Interviewer: What is the target, and where is its site?

Designer: It is a DUF3304 domain-containing protein from Pseudomonas. Our nanobody is modelled against its strands and neighbouring loops. Structures and binding outcomes alike are predictions, with no measurements behind them.

Interviewer: The target sequence is MYLVITHWDIALPTVNVHYSKAGRDEFRYIWNVQDRIYKGGMLPGGGAMDNGVLFPDDEFFMEFSWWSNKGGRNHCISITPKWPNTDIYLDADGNIDMRKESGTDADRLKECQWDLAKP

The starting nanobody is QVQLVESGGGSVQAGGSLRLSCAASGSISIFGTMAWFRQAPGKGREGVAVISDKTYYADAVKGRFTISQDNAKNTLYLQMNSLKPEDTAMYYCAANLNEPTSRIGFYEEFYDYWGQGTQVTVSS

Predicted structure:
């Protein structure tokens, strides 16, 4: 168990979003993890990554939102990270591939709440 | 490229009112979302009001501020009533082509279009 003990600070679970190489648009994105916000972009064949927590409580929330800068549908998913990795695969249109064979951890995903009154 | 320009800021005593305007250089009907943000000295920029298909307000301004838009004039408004010294800030107009997906509409990182700001000062 040497690696577990000596690598505690790198043992945090990862959450990985994989964007299909068949995509055509850049998706802009925002992670919202316990009200810590950061922004980025993912090109076709790329993705996004963040760390979860080992033991999320009932107050934990982690949301990932993405949209094309050409307009269209906004996307959002609420994530309960699992150790060591939570993986989410997006198809060419930016939709989550919920098929079991995709590798998406569908059991860790919920729809985002649509409550804009809760900043 | 559409530009946003705020106006209507100024100084007012507590209990007073101001109406902010955000004029767009093009059609605002292209935006799925518009919003007002504010930044007090020494603090981060915070969302105040959001308009998409509905209107939404931060708790601190609910019942006192009203966001609206006039598509014919390509202008976003913020009517601010019952002003308090705590409302003193630089106020910014913001927009995104997309509708927000949750509480993200109150976070500045969602918005791609920004005005330069207009100062509101409320004296006690």

Numbering is sequential along each chain, and substitutions are always in the binder. Do Y56Q and L97P disrupt association with the target?

Designer: No, predicted association is about the same, so the start remains the running best. In CDR2, Q56 rests against target A117 instead of L116. In CDR3, P97, like the leucine, only grazes the target's G71 loop.

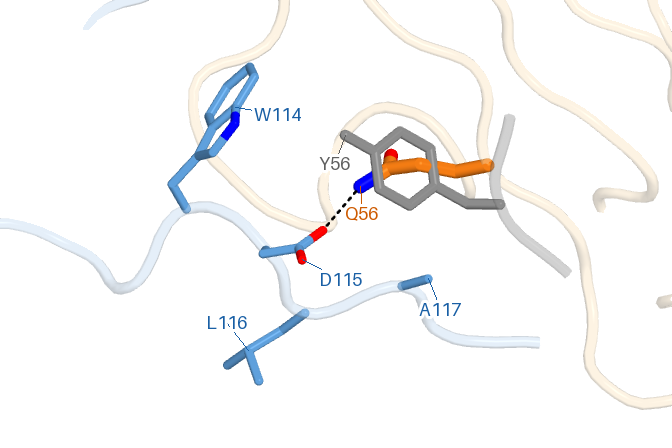
Y56Q near target L116 and A117, with the old side chain gray, the new orange and target residues blue. Here and below, any dashes link polar atoms that lie close in one sampled model; a bond that most other predictions lack is treated as absent in the text.

Interviewer: Is the Y56F, I104V variant a poorer binder than the running best?

Designer: No, it is predicted to be roughly equivalent and isn't kept. F56 retains target L116 and adds W114, while the shorter V104 trades target I30 and W67 for S65.

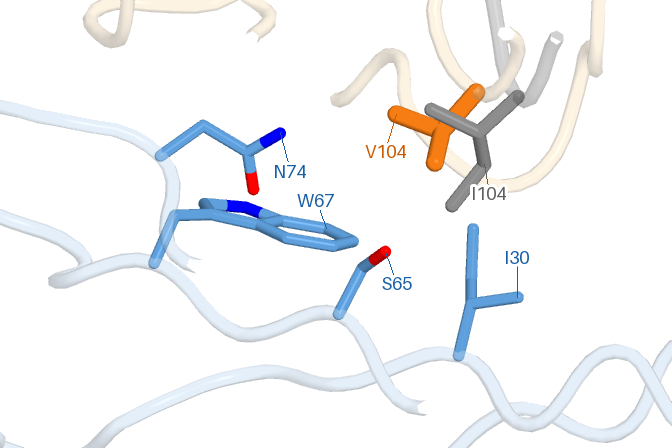
I104V near target I30, S65 and W67.

Interviewer: True or false: L97P, N98Y and E109R would cost some binding.

Designer: True, much predicted binding is lost. Binder N98 hydrogen-bonds to the target's G72 backbone, and E109 lies against target I30, I37 and K39. Tyrosine may crowd the loop, or arginine repel K39, but the variant has no reliable placement to show which.

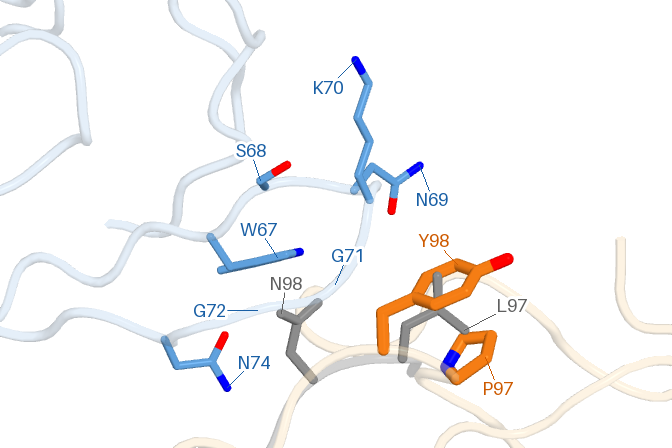
N98Y and L97P laid onto the earlier pose, near target W67 and G72.

Interviewer: Choose one label for L97K, T101V and G105A: beneficial, detrimental or neutral.

Designer: Neutral, as modelled, so the start stays. V101 lacks threonine's hydroxyl and keeps target N74 but loses W114. Binder positions 97 and 105 still only skim the surface.

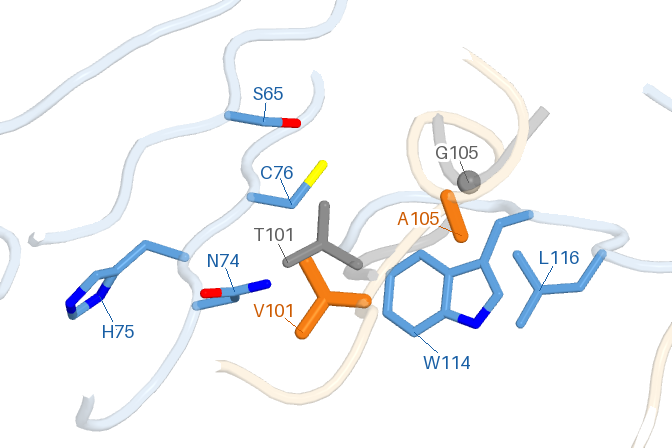
T101V and G105A near target N74, W114 and L116.

Interviewer: Do N96F and S102F disrupt association?

Designer: Yes, predicted association weakens. Binder N96 brushes target W67, and S102 sits close to target E63, C76 and W114. Large rings may not fit there, though the variant's pose is uncertain.

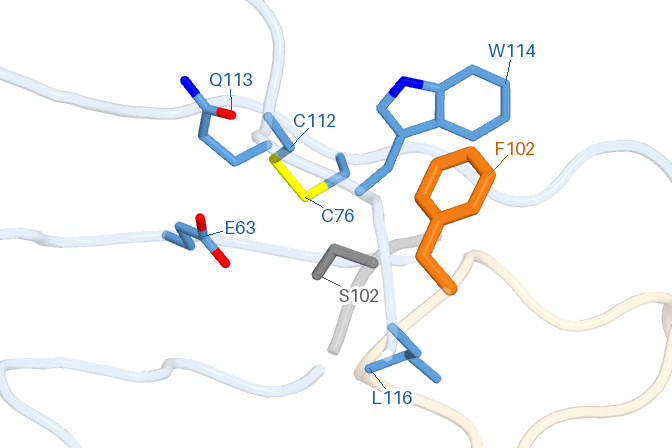
S102F near target E63, C76 and W114.

Interviewer: Is the N96Q, E109L variant a poorer binder?

Designer: No, it is predicted to be far better and becomes the running best. L109 keeps target I30, I37 and K39, adds Y38, and hydrogen-bonds to K39 through its own backbone. Leucine plausibly suits this largely hydrophobic patch better than a charged glutamate. Q96 still only grazes target W67, but neither substitution is tested alone.

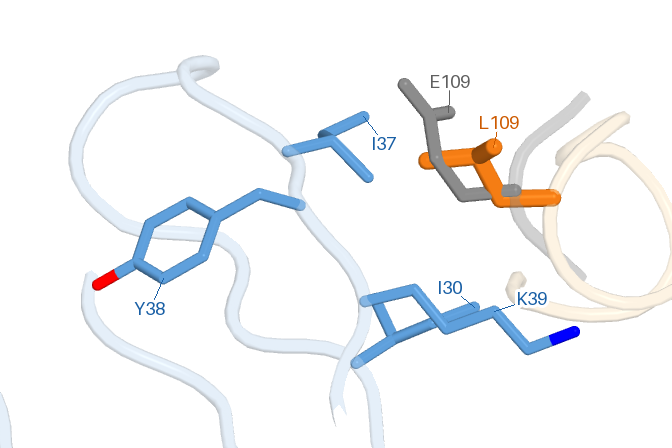
E109L near target I30, I37, Y38 and K39.

Interviewer: True or false: R103H and F110Y would cost some binding.

Designer: True, predicted binding drops. Binder R103's salt bridge with target E63 becomes a hydrogen bond, and histidine's new contacts with target Q113 and W114 may not repay the lost charge. Y110 stays on target W67, though its added hydroxyl could also matter.

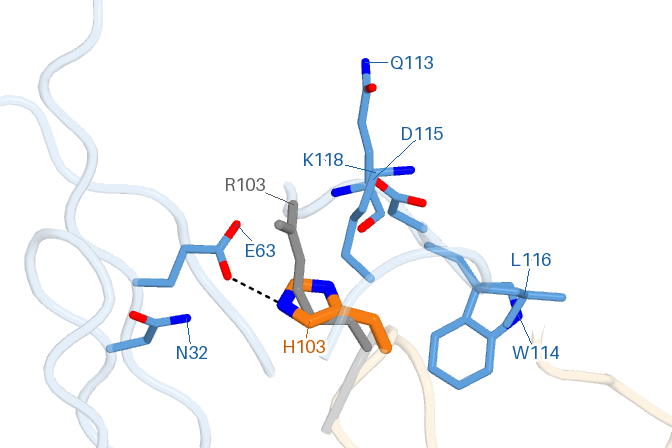
R103H near target E63, Q113 and W114.

Interviewer: Are F106V, Y107F and F110I beneficial, detrimental or neutral?

Designer: Strongly detrimental in the prediction, with no dependable pose. Binder F106 covers target L116, Y107 hydrogen-bonds to target N32, and F110 leans on target W67. Removing the phenylalanine rings and tyrosine hydroxyl probably sacrifices both packing and polar anchoring.

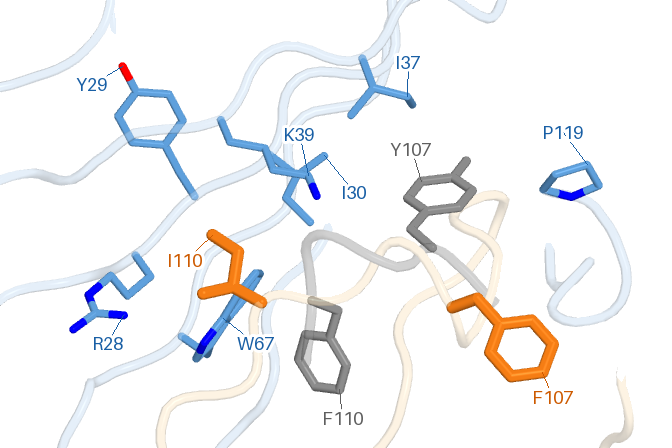
F110I and Y107F near target I30, I37 and W67.

Interviewer: Do S29N and L97I disrupt association?

Designer: No, predicted association is promoted, and both carry forward. Where leucine only brushes the target loop, I97 settles against its K70 and G71, perhaps helped by branching nearer the backbone. Binder position 29, in CDR1, makes no steady contact before or after.

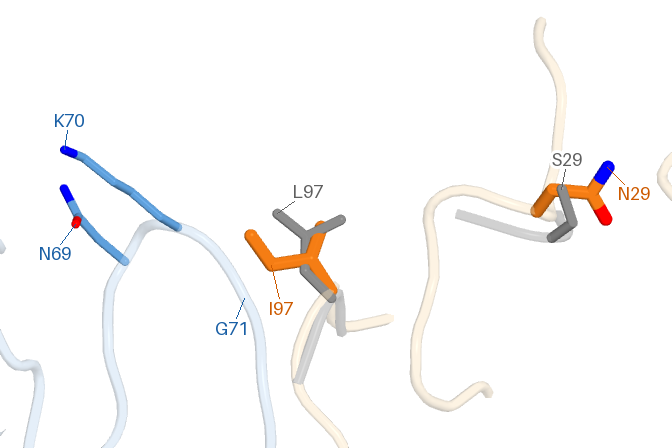
L97I and S29N, with target N69, K70 and G71.

Interviewer: Is the T101N, F110L variant a poorer binder?

Designer: Yes, far poorer by prediction, and it cannot be placed reliably. Binder T101 hydrogen-bonds with target N74, a geometry asparagine may not match. Leucine at 110 also removes the flat ring that meets target W67. Either could be responsible.

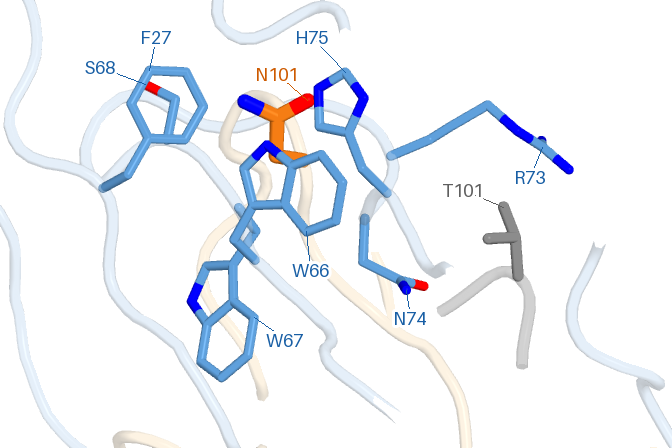
T101N laid onto the earlier pose, near target R73 and N74.

Interviewer: True or false: Y57F and I97L would cost some binding.

Designer: True, computed binding falls. Restoring leucine loosens the contact with target K70 and G71, while binder position 57 stays peripheral. This again points to isoleucine at 97, although both rounds include another substitution.

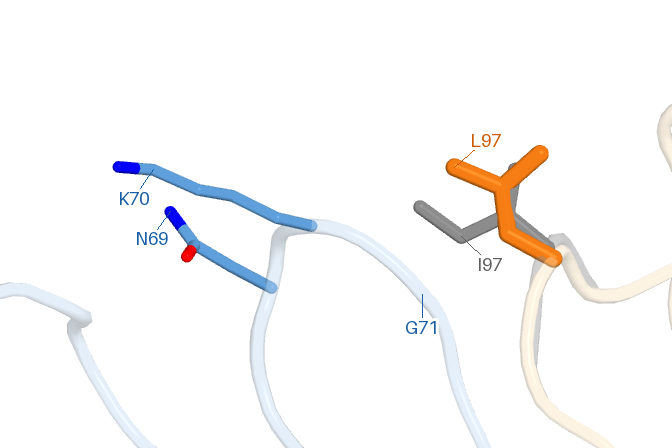
I97L near target N69, K70 and G71.

Interviewer: Which label fits Y56I, P100G and T101S: beneficial, detrimental or neutral?

Designer: Detrimental, with a large predicted loss. Binder Y56 and P100 both touch target W114, and T101 meets target R73 and N74. Smaller side chains and a flexible glycine may loosen this arrangement, but no trustworthy pose emerges.

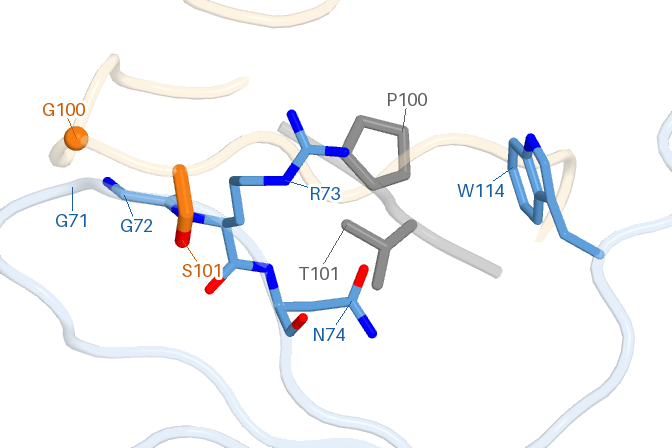
T101S and P100G laid onto the earlier pose, near target R73, N74 and W114.

Interviewer: Do P100S, T101I and G105A disrupt association?

Designer: No, modelled association improves, making this the running best. S100 gives up proline's contact with target W114 and hydrogen-bonds to N74. I101 loses threonine's bonds to target N74 but stays against R73, while A105 merely skims target L116. Serine may take over the polar role, though the credit cannot be divided.

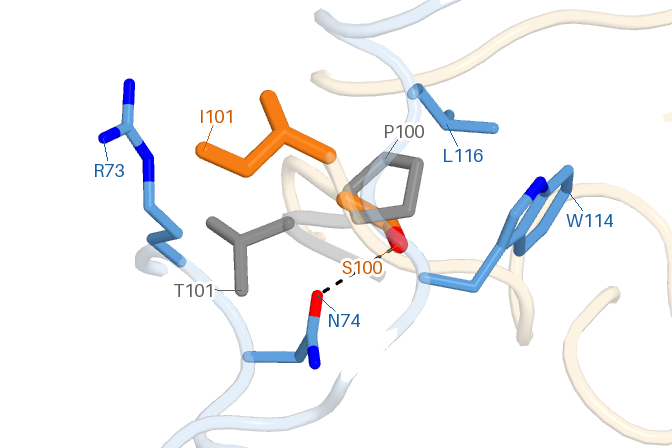
T101I and P100S near target R73, N74 and W114.

Interviewer: Is the Y56F, I101F, Y107H variant a poorer binder?

Designer: Yes, it is expected to be far poorer. H107 loses tyrosine's hydrogen bond to target N32 and its contact with I30, and F56 loses target A117. F101 gains target W114 and a backbone hydrogen bond to N74. Histidine's shorter reach is a plausible cause, since Y56F is tolerated in an earlier round, but F101's bulk could contribute.

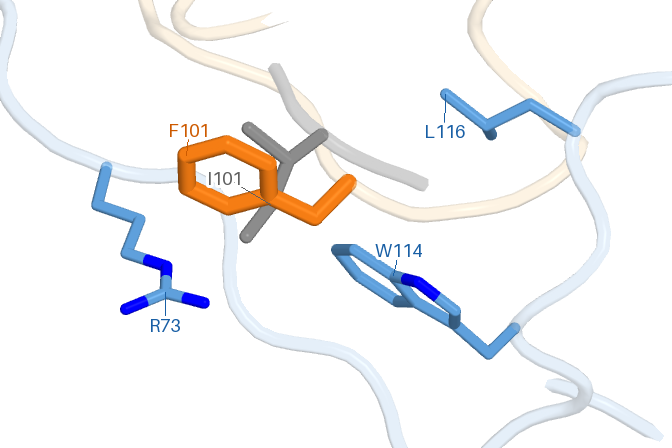
I101F near target R73, W114 and L116.

Interviewer: True or false: E99Y and I104P would cost some binding.

Designer: True, the predicted loss is large and the pose unresolved. Binder E99 forms a salt bridge with target R73, which tyrosine cannot do. Binder I104 nestles among target I30, S65, W67 and N74, where proline would probably fill less space and distort CDR3.

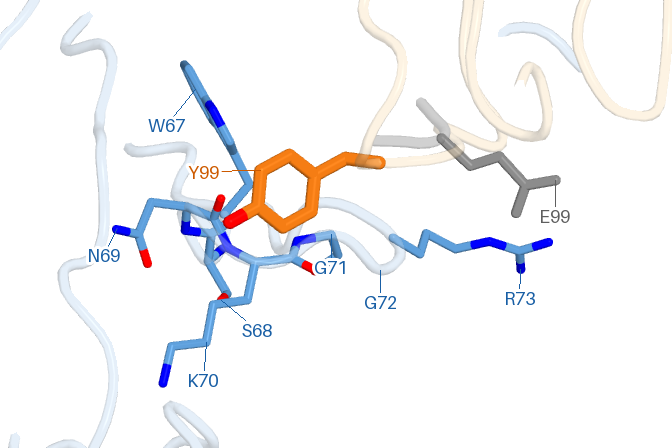
E99Y laid onto the earlier pose, near target G72 and R73.

Interviewer: Which design is best overall?

Designer: The one carrying S29N, N96Q, L97I, P100S, T101I, G105A and E109L. It is predicted to bind far better than the start, with a confidently modelled interface.

Its sequence is QVQLVESGGGSVQAGGSLRLSCAASGSINIFGTMAWFRQAPGKGREGVAVISDKTYYADAVKGRFTISQDNAKNTLYLQMNSLKPEDTAMYYCAAQINESISRIAFYELFYDYWGQGTQVTVSS

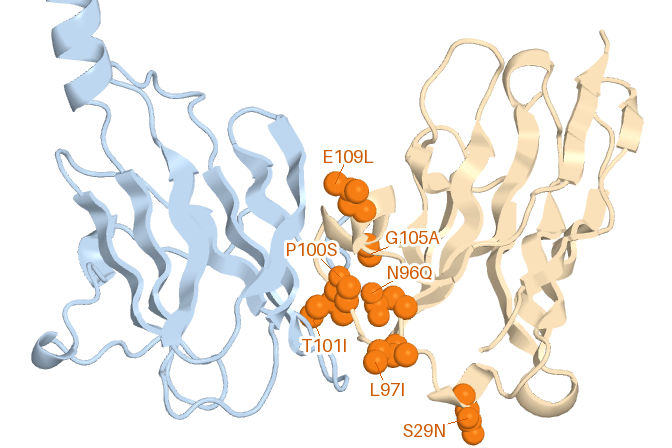
The final complex, with the target pale blue, the binder pale orange and substituted side chains as orange spheres.

Interviewer: What does this target want from a binder?

Designer: The predictions favor an interface carried by CDR3, with hydrophobic side chains over the target's strands. That means leucine at 109 against target I37 and Y38, isoleucine at 104 and phenylalanine at 110 against target W67, and tyrosine at 107 reaching target N32. Binder Y56 and F106 cover target L116.

Along the target's K70 to N74 loop, they favor isoleucine at 97, hydrogen bonds from binder N98 and the E99 backbone, and small polar partners for target N74, such as binder S100 and S102. Charges pair up too: binder E99 with target R73, binder R103 with target E63, and binder D112 with target R28 and K39.

They disfavor variants that put bulky rings at binder 96, 98, 99 or 102, remove the charge at 103, or replace Y107 or F110. Because the substitutions come in groups, each preference remains an inference.